# Reading a nanobody interface, swap by swap

The starting design is a nanobody modelled against a PH domain-containing protein from Cytophagales. Its CDR3 loop runs alongside a target strand, while CDR2 rests on a helical surface. All structures and outcomes here are computed by a model, not measured.

Target sequence: MEKRWVDKIYTFLVDAEGQPVSKKFDLDKNVKVVHGIVMSSDKPNLLFYRGSQRIELSGEELYPEDFESKMFMSGLAVPPDQKYKSLGNGVVAGNGELKIQFKDTHNPNAAFSAYKVIIGLLCEMK

Starting nanobody: QVQLVESGGGSVQAGGSLRLSCAASGSTSRIVTMGWFRQAPGKEREGVAALNRGIGGPYYADSVKGRFTVSLDNAKNTVYLQMNSLKPEDTALYYCAALVATPLTPRLYKLTMYWGQGTQVTVSA

This is the structural model for those sequences.
Amino acid sequence: MEKRWVDKIYTFLVDAEGQPVSKKFDLDKNVKVVHGIVMSSDKPNLLFYRGSQRIELSGEELYPEDFESKMFMSGLAVPPDQKYKSLGNGVVAGNGELKIQFKDTHNPNAAFSAYKVIIGLLCEMK
Amino acid sequence: QVQLVESGGGSVQAGGSLRLSCAASGSTSRIVTMGWFRQAPGKEREGVAALNRGIGGPYYADSVKGRFTVSLDNAKNTVYLQMNSLKPEDTALYYCAALVATPLTPRLYKLTMYWGQGTQVTVSA
Repeated sequence: MEKRWVDKIYTFLVDAEGQPVSKKFDLDKNVKVVHGIVMSSDKPNLLFYRGSQRIELSGEELYPEDFESKMFMSGLAVPPDQKYKSLGNGVVAGNGELKIQFKDTHNPNAAFSAYKVIIGLLCEMK
Repeated sequence: QVQLVESGGGSVQAGGSLRLSCAASGSTSRIVTMGWFRQAPGKEREGVAALNRGIGGPYYADSVKGRFTVSLDNAKNTVYLQMNSLKPEDTALYYCAALVATPLTPRLYKLTMYWGQGTQVTVSA
């Protein structure tokens, strides 16, 4: 049977400067394996300069909150024709949750205004 | 494959300036970010400055903001680090790094980081 892969989109608003945001999203029970992840924003500049995050998928840490991740793994580093960062062999969904710990941090290169963070998962369905 | 060659390191007195260069060769069309890391003796490697080819401006570590400037010559695939007002604390082996996005499928890519061999910067009091 041919695999069916779909985009699953999760969003949250950053509406206060410097406020941490904690979010948990339940994965669709029909998701079998998550193969890719992408982070984006309606204001990509703000996400790039101000955002830092820790993302866990079904207990597996994908974007640790560290300096290297901030410099090279923002959603803005990827060419437009390559949509999702591979999660290698994939993350089995199980009783999975997408957990996000996000923090907006002051940056003189990007003055704060409210922005939306968008997380996409490329999911293999049952 | 991407190869990175750094140059421009050396010794200067505190308050001085140096300009580092890093030329990328090989399969450079998929480089999405170029930047600089450094490692002082007994310390972990830390990010210094980086420049994405996409949206946004350069990124700098807090310890170098206002003193260092990163720039990119896309035609030469060369990244530069202008280091001004150098301090003894800036003494380190400086590495050029390139982040390459390699397609795996039409919808997936992987990120691979390539490193140069490093160039020494020594700042004396």

Numbering is sequential along each chain, without an antibody scheme. The nanobody's Arg107 and Tyr109 make backbone hydrogen bonds to the target strand at Tyr84 and Ser86, while its Tyr59 lies against the target's Phe67 and Lys70. Every swap is in the nanobody, and each variant is compared with the reference, the best design so far.

## L108V

Problem: What does a shorter side chain do at this CDR3 position?

Solution: L108V is predicted to be strongly deleterious, and no reliable pose emerges. Leu108 nestles among the target's Trp5, Tyr84, Ser86 and Leu122. Valine is also hydrophobic, but probably lacks the reach to fill this patch.

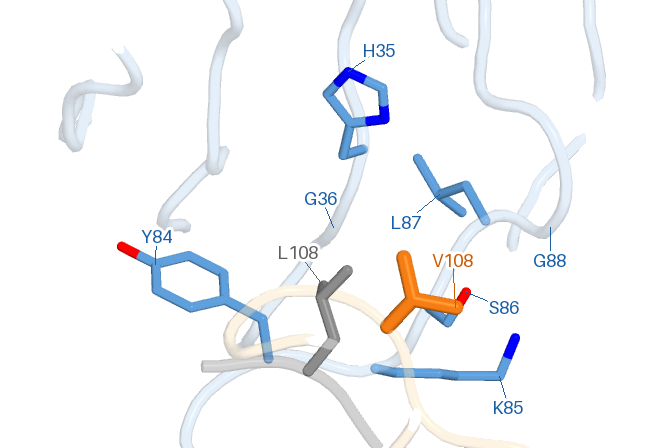
L108V overlaid on the reference pose near target Tyr84, Lys85 and Ser86, with the old side chain gray, the new one orange and target residues blue. Throughout, dashed lines are the polar contacts of just the one model drawn; the text counts only contacts that most of the models share.

## N52Y/Y59W/L99F/L104G

Problem: How do larger aromatics in CDR2 and CDR3 fare alongside a new glycine?

Solution: The variant is far inferior by the score and cannot be placed with confidence. Asn52 meets target Phe48, Tyr59 meets Phe67 and Lys70, and Leu99 meets Phe72, so bigger replacements may crowd the interface. Leu104 only grazes target Ser86. No single swap can be blamed.

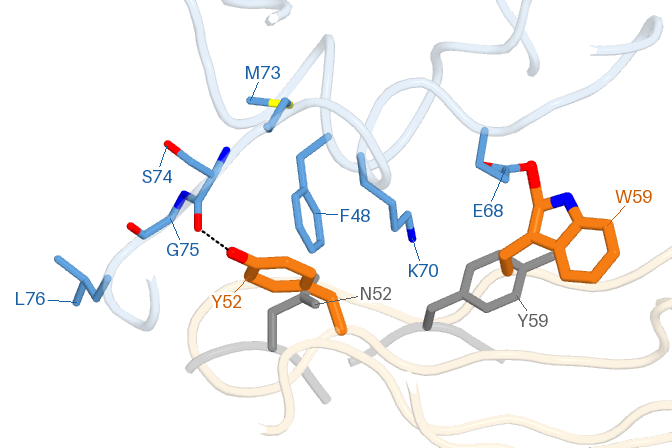
N52Y and Y59W near target Phe48, Lys70 and Leu76.

## R30Q/A50D/A101E/Y109N

Problem: What follows from polar and acidic swaps across all three CDRs?

Solution: They are expected to reduce affinity sharply, and the pose is uncertain. Arg30 and Ala101 have no stable contacts to lose. Possible costs include placing a charge at position 50, beside the target's nonpolar Met71, and removing Tyr109's packing against target Val78 and Lys83 to Lys85.

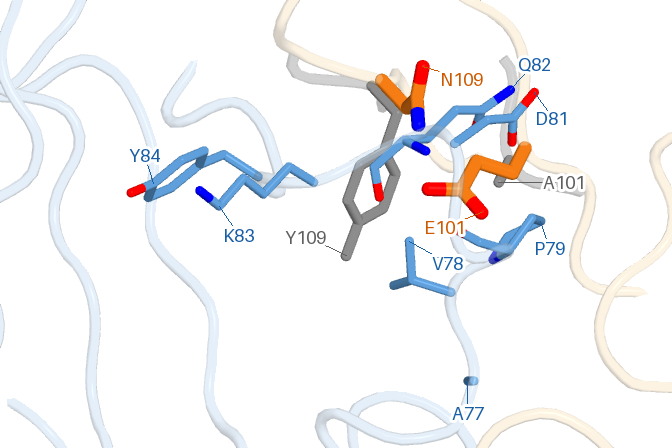
Y109N and A101E overlaid on the reference pose near target Val78, Gln82 and Tyr84.

## Y109F

Problem: Does this CDR3 tyrosine need its hydroxyl?

Solution: Removing it is predicted to be beneficial, and Y109F becomes the reference. The ring trades target Val78 for Phe72 while keeping its other packing and backbone bonds. The nanobody's Thr33 also gains a hydrogen bond to the backbone of target Met71. The less polar ring may settle more comfortably against the helix.

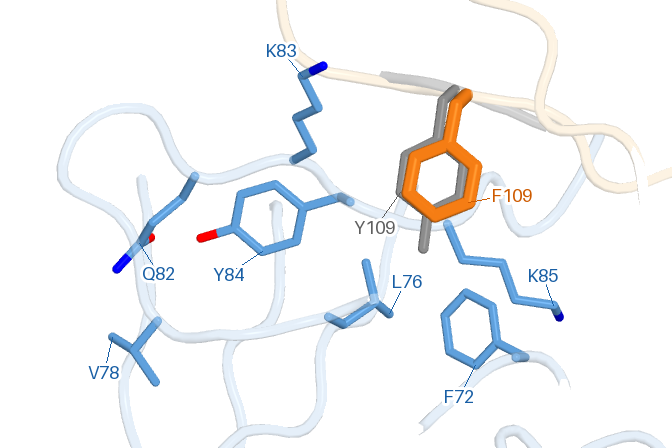
Y109F near target Phe72, Val78 and Tyr84.

## R30S/R53L/G57F/F109Y

Problem: What if tyrosine returns, with a ring at CDR2 position 57 and two arginines replaced?

Solution: This combination is predicted to be severely damaging. Positions 30 and 53 make no lasting contact before or after. Phe57 packs against target Tyr49, replacing the glycine's backbone hydrogen bond to it. Tyr109 leaves target Phe72 for Val78 and Gln82, and the nanobody's Asn52 loses target Ser74. These shifts do not clearly explain so large a drop.

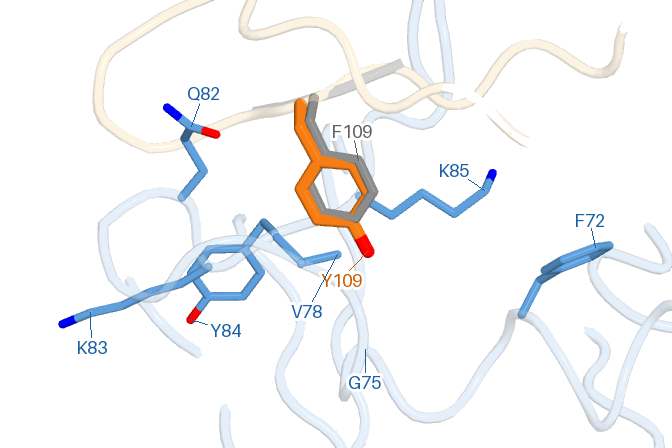
F109Y near target Phe72, Val78 and Gln82.

## G35V/G54R/G57M/F109Y

Problem: What if tyrosine returns while three glycines in CDR1 and CDR2 gain side chains?

Solution: The variant is superior by the score and becomes the reference. Gly35 only brushed target Met71, whereas Val35 packs against Phe67. Position 54, previously without a stable partner, now hydrogen-bonds to the target's Val78 backbone. Met57 gives up the glycine's bond to target Tyr49 but lies against both Phe48 and Tyr49, as suits a flexible, nonpolar chain. Tyr109 again trades Phe72 for Val78 and Gln82.

Elsewhere, the nanobody's Ile55 gains target Leu76 and its Tyr59 gains Met71, while its Thr33 and Phe37 lose Met71 and its Asn52 loses Ser74. The credit belongs to the swaps as a group.

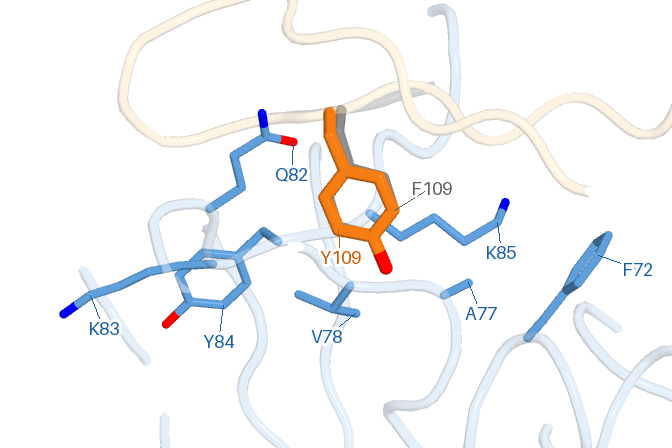
F109Y near target Val78, Gln82 and Lys83.

## A50S

Problem: Can this CDR2 alanine take a hydroxyl?

Solution: A50S is predicted to be highly deleterious, with no dependable pose. In the reference, Ala50 sits against the target's Phe67 and Met71. A hydroxyl there would probably shed water without finding a hydrogen-bond partner.

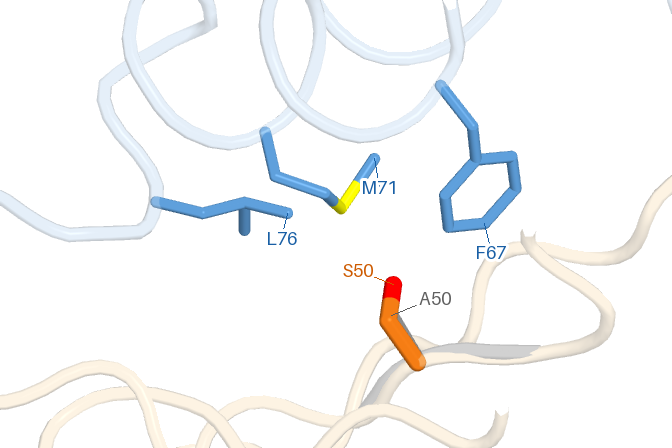
A50S overlaid on the reference pose near target Phe67, Met71 and Leu76.

## N52D/Y59H/R107Y/M113Q

Problem: What happens when charge and polarity change in both CDR2 and CDR3?

Solution: Affinity is expected to fall steeply, and the model settles on no clear pose. Asn52 bonds to the target's Leu76 backbone, and aspartate lacks its side-chain hydrogen donor. Tyrosine cannot reproduce Arg107's salt bridge to target Asp7. Tyr59's broad helical contact and Met113's packing on target Glu68 are also at stake, and their shares cannot be separated.

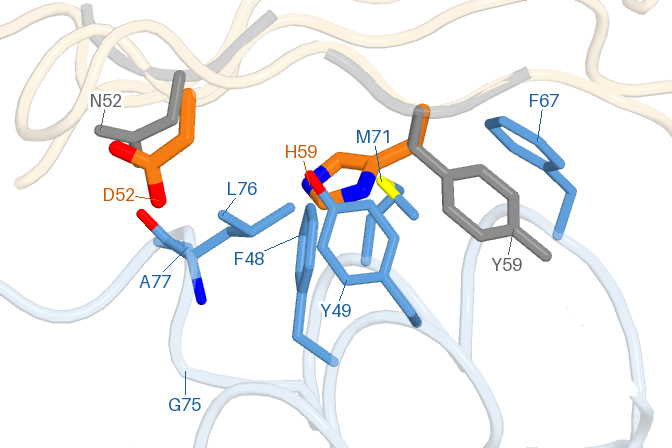
Y59H and N52D overlaid on the reference pose near target Phe48, Phe67 and Leu76.

## Y109T

Problem: Does position 109 need a ring at all?

Solution: Y109T is predicted to be neutral, so the reference stays. Threonine loses most of the ring's packing, and the nanobody's Tyr59 loses target Met71. However, Thr109 keeps the backbone bonds to target Tyr84 and Ser86, and both touches and hydrogen-bonds to Gln82. That new bond may offset the losses.

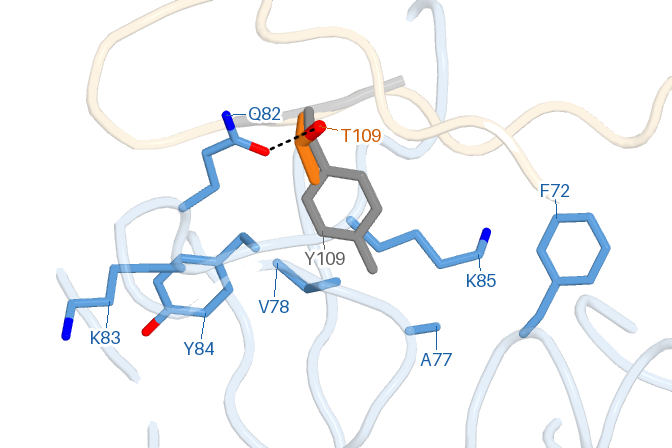
Y109T near target Gln82, Tyr84 and Lys85.

## R54I

Problem: How does a branched hydrophobic residue compare with this CDR2 arginine?

Solution: By the score, it is greatly inferior. Isoleucine cannot make Arg54's hydrogen bond to the target's Val78 backbone and merely skims Leu76 and Ala77. This stretch of target loop seems to favor a long hydrogen-bond donor.

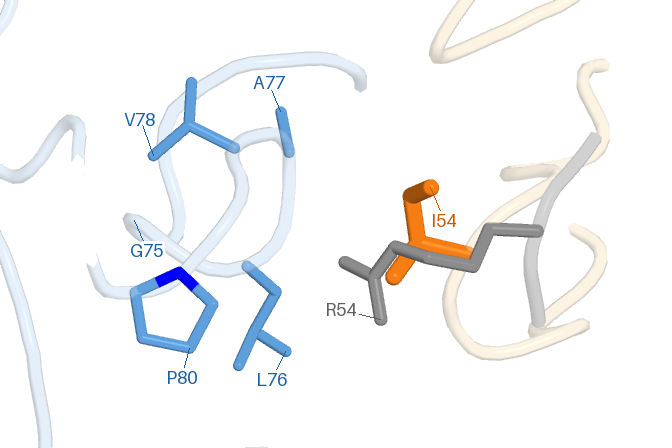
R54I near target Leu76, Ala77 and Val78.

## Y109W

Problem: What does a larger ring do at position 109?

Solution: Y109W is predicted to be very damaging. Tryptophan keeps tyrosine's contacts and even adds hydrogen bonds to the backbone of target Gln82 and Tyr84. However, the nanobody's Arg54 loses its bond to target Val78. The bulkier ring may disturb that loop, so a local gain could carry a cost elsewhere.

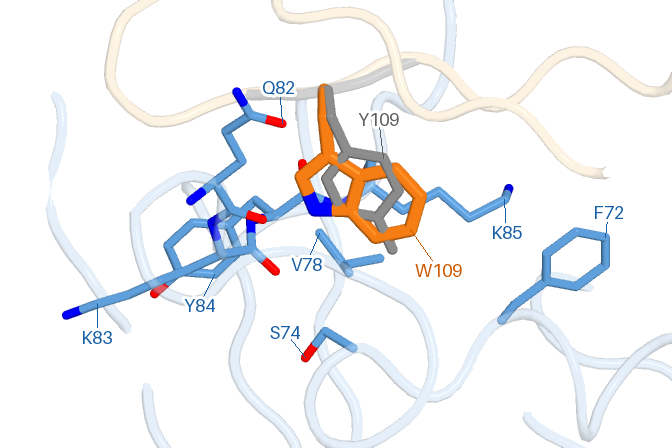
Y109W near target Val78, Gln82 and Tyr84.

## P103H

Problem: Can histidine stand in for this CDR3 proline?

Solution: The swap is expected to reduce affinity greatly and yields no trustworthy pose. Pro103 rests against target Gln82. Proline also restricts the backbone, so it may help hold CDR3 in shape.

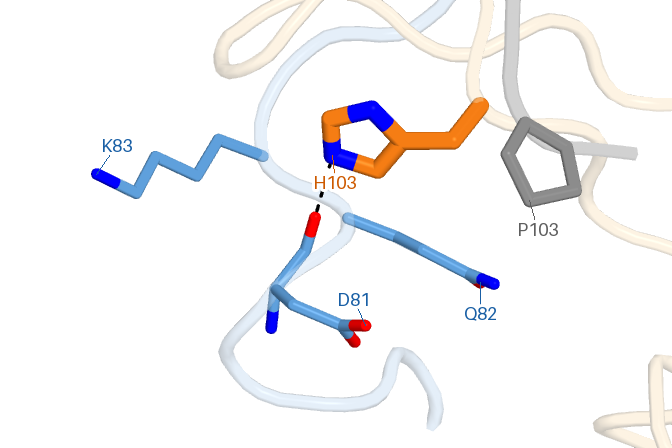
P103H near target Asp81, Gln82 and Lys83.

## Y59D

Problem: What does an acid do in place of this CDR2 tyrosine?

Solution: Y59D is predicted to be strongly deleterious, leaving the pose unresolved. Tyr59 spans the target's Phe48, Tyr49, Phe67, Lys70 and Met71. Although Lys70 offers a positive charge, a short acid is probably a poor match for this largely nonpolar surface.

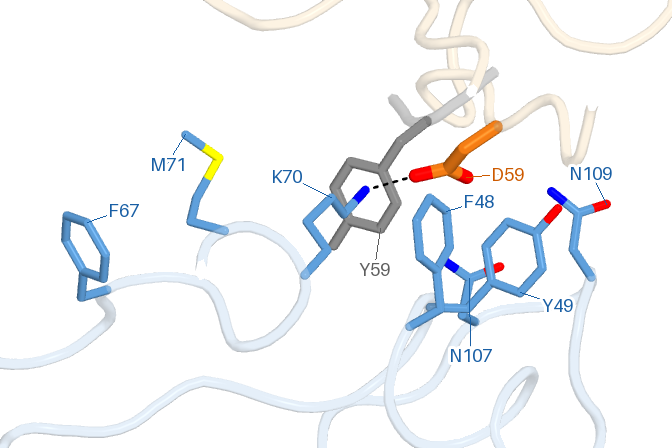
Y59D near target Phe48, Phe67, Lys70 and Met71.

## A50Y/N52V/R54W/L108W

Problem: How do larger or more hydrophobic residues fare across CDR2 and CDR3?

Solution: The variant is much inferior by the score, with no convincing pose. It removes the side chains of Asn52 and Arg54, which bond to the target loop's backbone. Large rings may also overfill the sites of Ala50, by target Phe67, and Leu108, by target Trp5. Any of these could contribute.

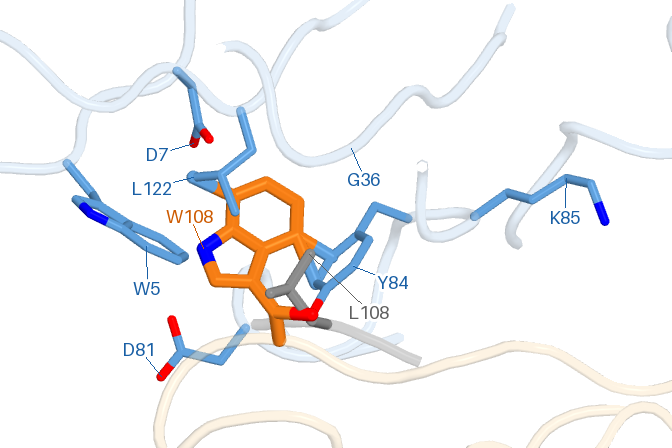
L108W near target Trp5, Tyr84 and Leu122.

## I55F/Y59N/Y109N/K110Y

Problem: What if two tyrosines become asparagines while neighboring positions gain rings?

Solution: A large loss of affinity is expected, and the placement is unreliable. Ile55 packs against target Leu76, while Lys110 hardly reaches Ser86. Since threonine is tolerated at 109, losing Tyr59's helical packing seems a likelier cause than losing that ring, though neither is isolated here.

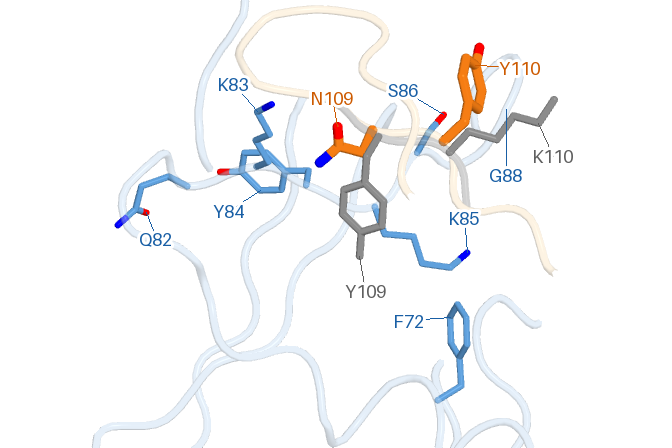
Y109N and K110Y near target Gln82, Tyr84 and Ser86.

## What this target wants

The best design is the G35V/G54R/G57M/F109Y variant, which differs from the start only by G35V/G54R/G57M. It is far superior to the start by the score, and its modelled interface is moderately confident.

Final nanobody: QVQLVESGGGSVQAGGSLRLSCAASGSTSRIVTMVWFRQAPGKEREGVAALNRRIGMPYYADSVKGRFTVSLDNAKNTVYLQMNSLKPEDTALYYCAALVATPLTPRLYKLTMYWGQGTQVTVSA

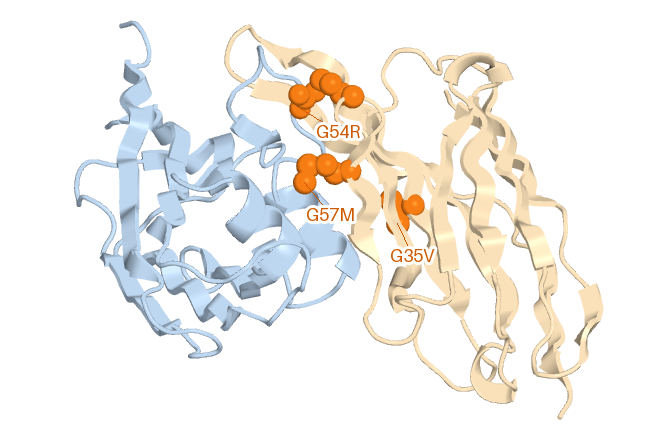
The final complex, with the target pale blue, the nanobody pale orange and side chains that differ from the start as orange spheres.

On the target's helices, the predictions favor close nonpolar packing from the nanobody: Tyr59 across the aromatic patch, a small Ala50 against Phe67 and Met71, and, as part of a group, Val35 and Met57. At the target loop, they favor hydrogen-bond donors, especially the nanobody's Arg54, with Pro103 beside target Gln82.

Along the target strand, they favor backbone pairing through nanobody positions 107 and 109, with Leu108 filling the neighboring patch. Arg107's salt bridge to target Asp7 persists but is never tested alone. Position 109 accepts tyrosine or threonine, and phenylalanine is advantageous in the starting background.

The predictions disfavor polar residues at 50, an acid at 59, isoleucine at 54, histidine at 103, a shorter side chain at 108 and tryptophan at 109.